# An antibody Fv against a Spirochaetota zinc-binding domain

The surface this antibody covers on its target, a zinc-binding domain-containing protein from Spirochaetota, has two parts: a loop near the N-terminus, and a short helix running into a strand. Every structure here is computed, and every verdict on binding is inferred from those models, with nothing measured.

Target: MSFKKKNIHPILKHTPFLGSGRNKIIHSTENPCPEAYLVDVDDRWYIKSIPDGGYVRCPKCFPSKDR

Starting Fv: VH: QVQLQESGPELVKPGASVKISCKASGYTFTDDYMSWVKQSNGKSLEWIGIIDADTSDTNYNQKFKGKATLTVDQASSTAYMQLNSLTSEDSAVYYCVRLEIRNVAFDYWGQGTTLTVSS VL: DIVLTQSPSSIYASLGERVTLTCKASQDVYKYLNWFQQKPGKSPKTLIYRAKRLKDGVPSRFSGGGSGQDYSLTISSLEFEDIGIYYCLQNYKYPITFGGGTRLEIK

The predicted pose of the binder on its target:
Amino acid sequence: MSFKKKNIHPILKHTPFLGSGRNKIIHSTENPCPEAYLVDVDDRWYIKSIPDGGYVRCPKCFPSKDR
Amino acid sequence: QVQLQESGPELVKPGASVKISCKASGYTFTDDYMSWVKQSNGKSLEWIGIIDADTSDTNYNQKFKGKATLTVDQASSTAYMQLNSLTSEDSAVYYCVRLEIRNVAFDYWGQGTTLTVSS
Amino acid sequence: DIVLTQSPSSIYASLGERVTLTCKASQDVYKYLNWFQQKPGKSPKTLIYRAKRLKDGVPSRFSGGGSGQDYSLTISSLEFEDIGIYYCLQNYKYPITFGGGTRLEIK
């Protein structure tokens, strides 16, 4: 793993979801995958629950084998 | 139409405590955080702390730990800040300010509460 | 703690002039920088969030920019109502911190 892990936003530690203005994929702020860091800072928004309208969890941020 | 309405001015003696309120309207109170700011001498700004209106989780500026206690009442959409063991150095204007989480924006400020601590 | 240094400390400018204020952070704040205006005896009024996003109801003559450690607020054509003190704040990392302010006066 070549990049250094850091919080997507250090203040929003209990705001679990990161959205993008470019698509309907929701990333994790708490366990971000490499693609979450690639969301342009200018396109980022944060939310406590996934909104209506076809948004889906990023499978790399939210590995769901054990649901 | 977001509004933050703070409680009125306070004149108190050293050693007392005061509780300042911030009533929120025009948005879903539990969606966002509420922050508190001290302004001294009409210029000097200091962040006191922040509270998640949903969970009551807090984070304090280390300088204000033990001085300030932040709480919320969800039923009345009101945030509170209690200041203890008051001294003349606590005389200031105190603001509540919303941290709108979606955009990470300090977007709306209360009108301010003037606290005067006088012997 | 992240230190915000605003410059200049005061600006004297004429109506209609373009005015630029700067805010330098001691470390990267990743565009989590807000600008607000405070007129004497009044509460703060937020102008800009996320470095460049104009808050609803703020006149379009205001704009924000920058990234990393270097941020600016520009008033494209100064109006009399723009007199006041302008502050930056960062809400990237605790503790939340403020700049010292820039006083704007009209000549």

Numbering is sequential along each chain and follows no antibody scheme. Binder residues carry the prefix VH or VL, and all others are the target's. The loop spans Ile8 to Thr15, the helix presents Val41 and Asp42, and the strand runs from Arg44 to Ile47, followed by Lys48. Each variant is made from, and compared with, the best design so far.

## The VL loops around His9, Pro10 and Ile11

VL K93E reverses the charge of a lysine that only grazes Pro10 and Ile11. The replacement is predicted to be tolerated, with no clear change, and is not kept. The glutamate rests against Pro10, whose uncharged ring probably favors neither sign.

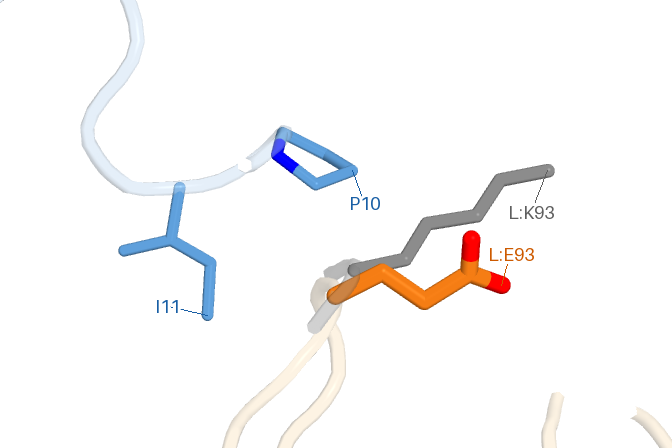
VL K93E beside Pro10 and Ile11, with the old side chain gray, the new one orange and target residues blue, as in all close-ups. Dashes in these pictures mark polar contacts in a single prediction; only those that persist from model to model count as bonds in the text.

VL Y32W/Y94R replaces two tyrosines: the first lies against His9 and hydrogen-bonds to Tyr46, and the second covers Ile11. The result is a predicted loss. No reliable binding orientation emerges, so the cause is uncertain, although arginine seems a poor partner for nonpolar Ile11.

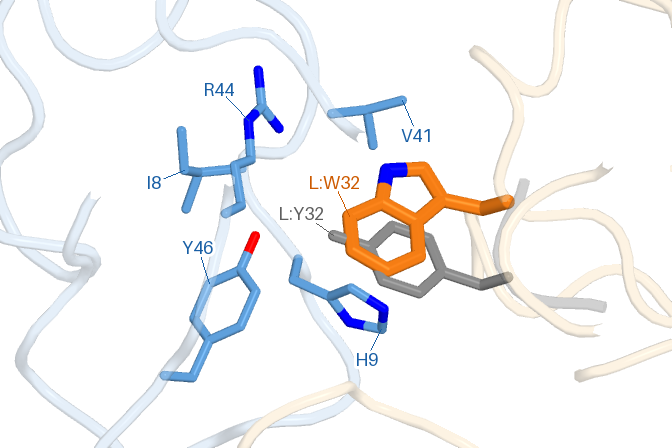
VL Y32W with Ile8, His9, Val41, Arg44 and Tyr46.

VL Y32F/Y92K removes the hydroxyl that bonds to Tyr46 and puts lysine in place of a ring resting on Pro10. This pair is predicted to be damaging. The complex is again too uncertain to interpret, and neither replacement can be singled out.

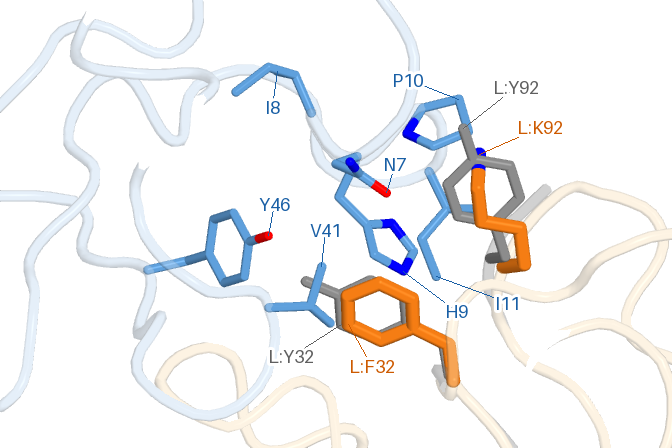
VL Y32F/Y92K with Asn7 through Ile11, Val41 and Tyr46.

## The margins of the site and the exposed strand

VH D54Q with VL Y30W alters two marginal residues, which brush Lys48 and Val41 respectively. The prediction is essentially unchanged, and the starting design stays. The glutamine hydrogen-bonds to Lys48 and the tryptophan meets Asn7 and Val41, so added contacts at the rim need not bring an advantage.

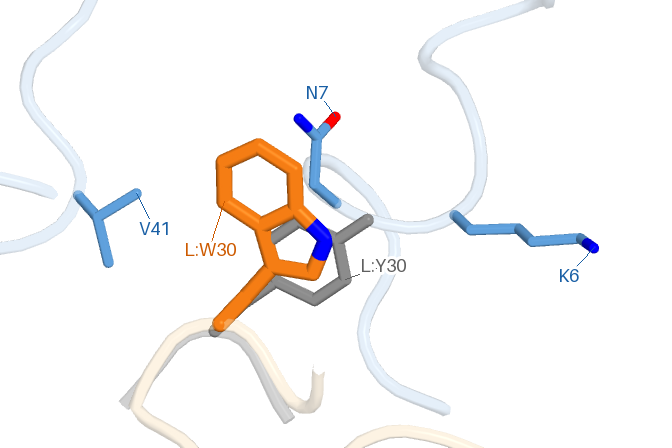
VL Y30W with Lys6, Asn7 and Val41.

VH R102L replaces an arginine that lies along Trp45 and forms a main-chain hydrogen bond with Tyr46. A predicted loss follows, and the model cannot place the binder with confidence. Leucine has the same backbone groups, which suggests that the side chain matters, perhaps because a long, cationic arm suits the indole of Trp45.

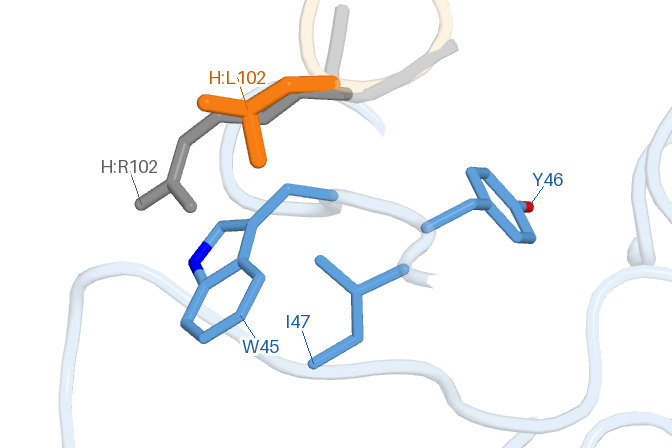
VH R102L with Trp45, Tyr46 and Ile47.

VH D57W with VL N91D replaces an aspartate that touches and hydrogen-bonds to His14, and an asparagine with a backbone hydrogen bond to His9. The variant is predicted to be advantageous and becomes the best design so far. The tryptophan spreads over Lys13 and His14, while VL Asp91 only skims His9 and Ile11. Nearby, VH Thr55 reaches His14, VH Asp54 forms a salt bridge with Lys48, and VH Tyr33 trades its bond to Thr15 for one to the Lys13 backbone. Broader coverage of the loop is a plausible reason, but the two replacements share the credit.

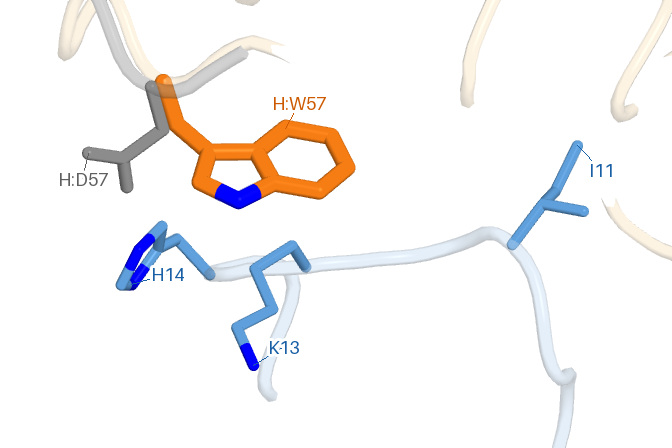
VH D57W with Ile11, Lys13 and His14.

## VL CDR3 against the loop

VL Y94P replaces a tyrosine that now both covers Ile11 and hydrogen-bonds to its backbone. In this setting it is predicted to be damaging. Proline keeps the nonpolar contact but cannot donate the bond. The VH grip shifts too, with VH Tyr33 and VH Trp57 leaving Lys13, which may add to the cost.

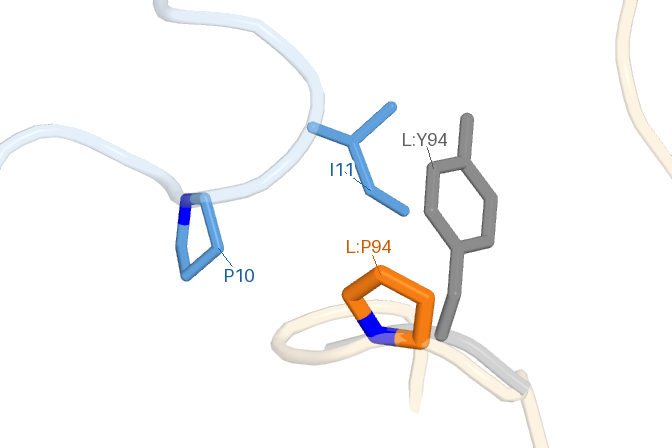
VL Y94P with Pro10 and Ile11.

VH A53P with VL Y94P repeats that replacement and adds one at an alanine with no consistent target contact. The outcome is a predicted loss. VH Pro53 makes no lasting contact either, and the same links to the Ile11 backbone and Lys13 disappear, so the second proline apparently offers no rescue.

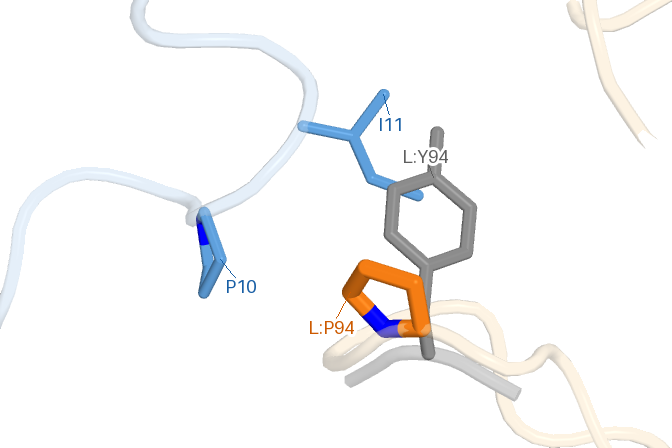
VL Y94P, from the variant with VH A53P, beside Pro10 and Ile11.

VL Y92R exchanges the ring on Pro10 for a long, charged side chain. It is predicted to be tolerated, making little difference, and is not carried forward. Arginine still lies against Pro10 and adds a hydrogen bond to the Ile8 backbone, so an aromatic ring seems dispensable here.

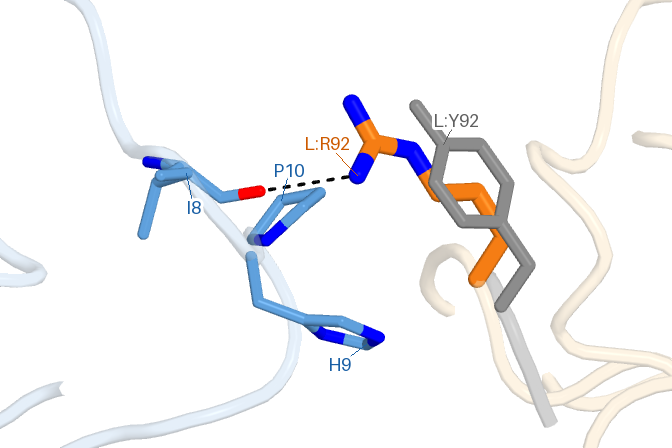
VL Y92R with Ile8, His9 and Pro10.

## The helix, the strand and their junction with the loop

VH W57D/I101L restores aspartate in place of the ring over Lys13 and His14, and reshapes an isoleucine seated on Thr15 and Tyr46. The combination gives a predicted loss. The aspartate reaches only His14, and the leucine touches Lys48 instead of the isoleucine's two partners. Either reduction in packing could be responsible.

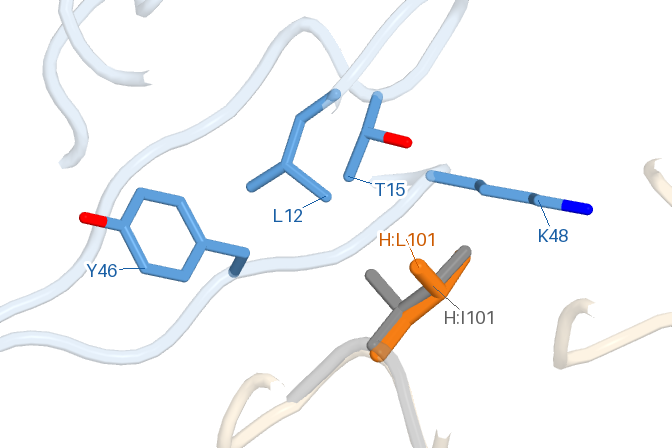
VH I101L with Leu12, Thr15, Tyr46 and Lys48.

VL R50F replaces an arginine that hydrogen-bonds to the backbone of Val41 and Arg44. The replacement is predicted to be damaging. Phenylalanine sits on Val41 and Asp42 but has no donor for their neighboring carbonyl oxygens, and the VH Asp54 salt bridge also disappears. Nonpolar contact seems an inadequate substitute for the arginine's bonds.

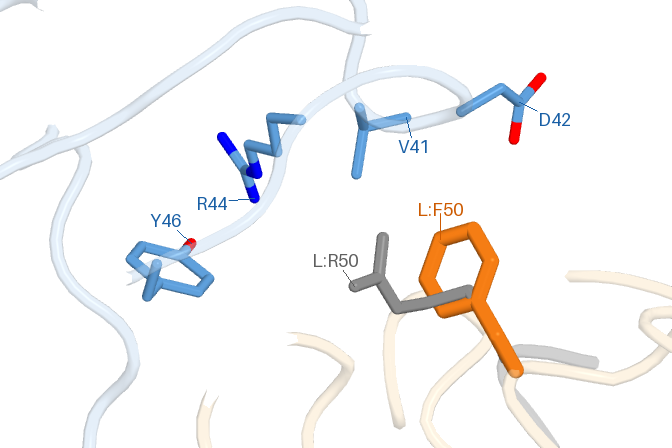
VL R50F with Val41, Asp42, Arg44 and Tyr46.

VL Y32M/R50Y changes the same arginine along with the tyrosine that touches His9 and Val41 and bonds to Tyr46. Here the models give a predicted loss. Methionine meets Lys6, His9 and Pro10, and the new tyrosine meets His9 and Val41. Neither retains its predecessor's hydrogen bonds, a likely cost despite a new salt bridge from VL Arg53 to Asp42.

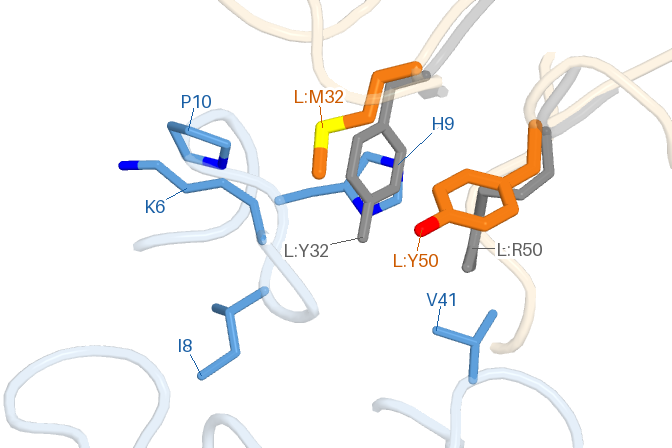
VL Y32M/R50Y with Lys6, Ile8, His9, Pro10 and Val41, the old binder overlaid on the new pose.

VL Y32D/R53Y replaces that tyrosine over His9 and an arginine bonded to the Asp42 backbone. The pair is predicted to be damaging. Yet the aspartate bonds to His9 and forms a salt bridge with Arg44, and the new tyrosine keeps the backbone bond. These contacts do not explain the result, though VH Asp54 loses its salt bridge and VH Thr55 leaves His14.

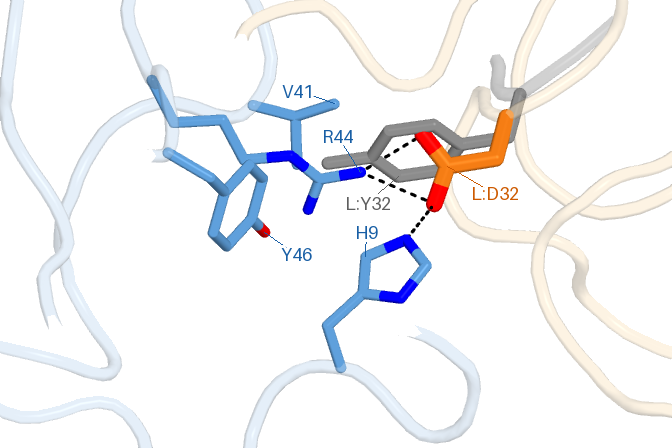
VL Y32D with His9, Val41, Arg44 and Tyr46.

## Backbone groups across the site

VL Y94F removes only the hydroxyl from the tyrosine that covers Ile11 and bonds to its backbone. This brings a predicted loss. The ring remains on Ile11 without the bond, suggesting that in this design the backbone needs a polar partner.

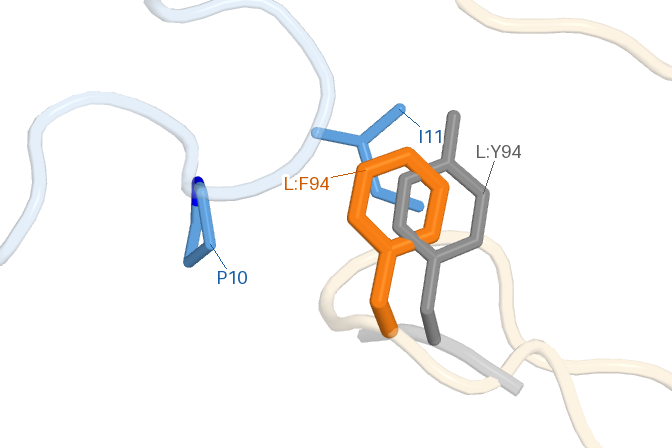
VL Y94F with Pro10 and Ile11.

VL Y30I/R50D replaces a tyrosine at the edge of Val41 and the arginine holding the Val41 and Arg44 backbone. The predicted loss is large, and no dependable model of the complex results. A carboxylate facing carbonyl oxygens near acidic Asp42 would be expected to repel, although the isoleucine may contribute.

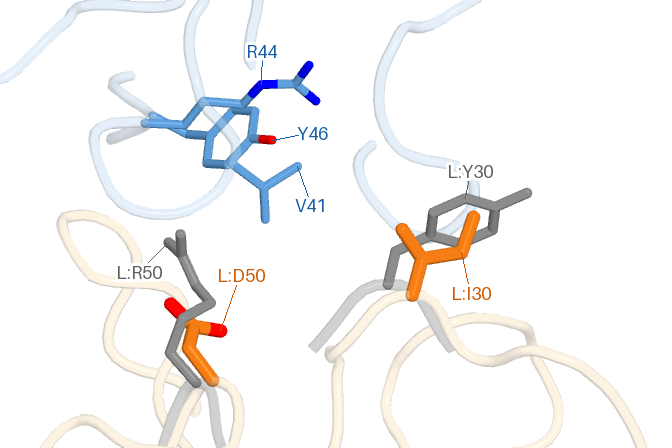
VL Y30I/R50D with Val41, Arg44 and Tyr46, the variant overlaid on the earlier design's pose.

VH Y33R with VL Y32S replaces two tyrosines, the first bonded to the Lys13 backbone and the second engaging His9, Val41 and Tyr46. The variant yields a predicted gain and becomes the best design so far. The arginine hydrogen-bonds to Thr15 and to the backbone of both Ile11 and Lys13, and the serine bonds to His9. VH Trp57 adds a bond to His14, and VH Ile101 and VH Val104 reach Leu12, while the VH Asp54 salt bridge lapses. Arginine's several donors plausibly suit this loop, but its effect cannot be separated from the serine's.

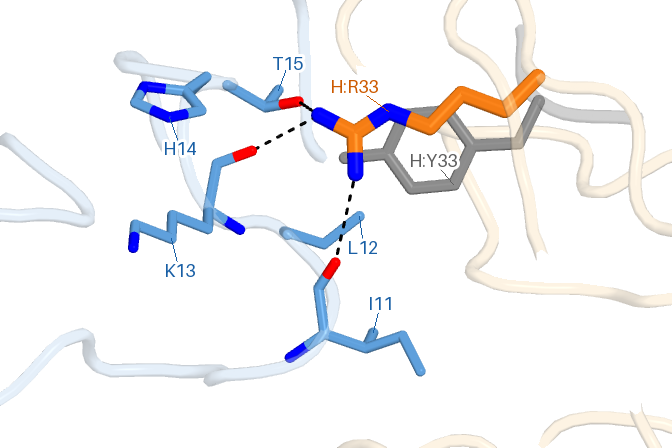
VH Y33R with Ile11, Leu12, Lys13, His14 and Thr15.

VL Y94P, made in this new background, again replaces the tyrosine that covers Ile11 and bonds to its backbone. Now it is predicted to be advantageous, and it is kept. Proline fits against both Pro10 and Ile11, and VL Lys93 settles on Pro10. With VH Arg33 bonding to the Ile11 backbone, the hydroxyl may have become redundant, which would explain why the same replacement fares differently without that arginine.

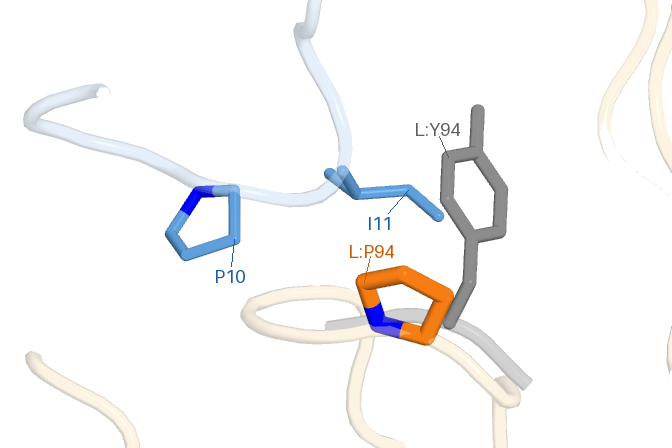
VL Y94P, in the design carrying VH Arg33 and VL Ser32, with Pro10 and Ile11.

VL D91A trims an aspartate that now has a backbone hydrogen bond to His9. The replacement is predicted to be damaging. Alanine keeps that bond, so the contacts leave the outcome unexplained; the carboxylate may support the binder's own loop structure.

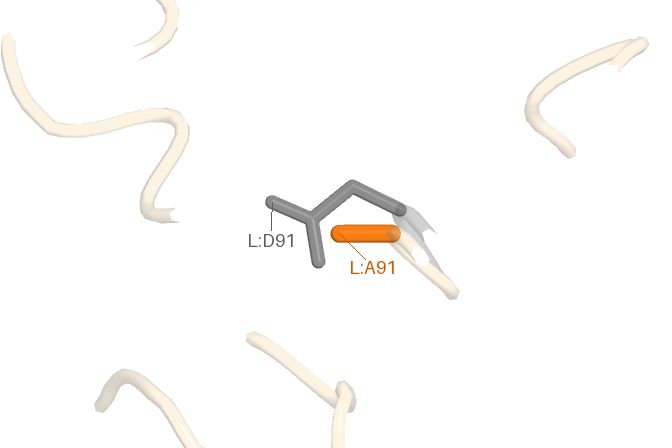
VL D91A, with no target residue near enough to be drawn.

## The interface as a whole

The best design overall carries VH Y33R/D57W and VL Y32S/N91D/Y94P. It shows a large predicted gain over the start, and its interface is modelled with moderate confidence.

Final Fv: VH: QVQLQESGPELVKPGASVKISCKASGYTFTDDRMSWVKQSNGKSLEWIGIIDADTSWTNYNQKFKGKATLTVDQASSTAYMQLNSLTSEDSAVYYCVRLEIRNVAFDYWGQGTTLTVSS VL: DIVLTQSPSSIYASLGERVTLTCKASQDVYKSLNWFQQKPGKSPKTLIYRAKRLKDGVPSRFSGGGSGQDYSLTISSLEFEDIGIYYCLQDYKPPITFGGGTRLEIK

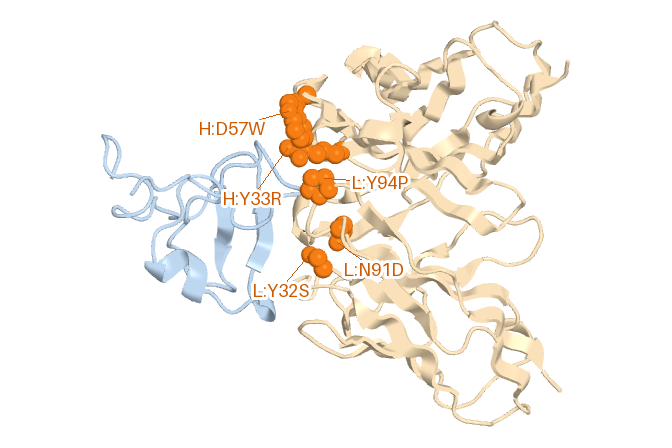
The final complex, with the target pale blue, the binder pale orange and side chains that differ from the start as orange spheres.

Along the target's loop, the predictions favor hydrogen-bond donors for the backbone and close packing over the side chains. VH Arg33 ties together Ile11, Lys13 and Thr15, VH Trp57 covers Lys13 and His14, and small, polar VL Ser32 meets His9, although each was introduced as half of a pair. VL position 94 prefers proline once VH Arg33 and VL Ser32 are present, and tyrosine before that. Aspartate is favored over alanine at VL position 91.

At the helix and strand, the predictions favor arginine at VL position 50 for the Val41 and Arg44 backbone, and at VH position 102 against Trp45. In the model, VL Lys31, VL Lys52 and VL Arg53 surround Asp42, VH Asp52 pairs with Lys48, and nonpolar VH Ile101 and VH Val104 cover Tyr46. Peripheral VL positions 92 and 93 allow some latitude. The changes to avoid are aromatic or acidic residues at VL position 50, leucine at VH position 102, and removal of a bond to the target's backbone when no other donor can take over.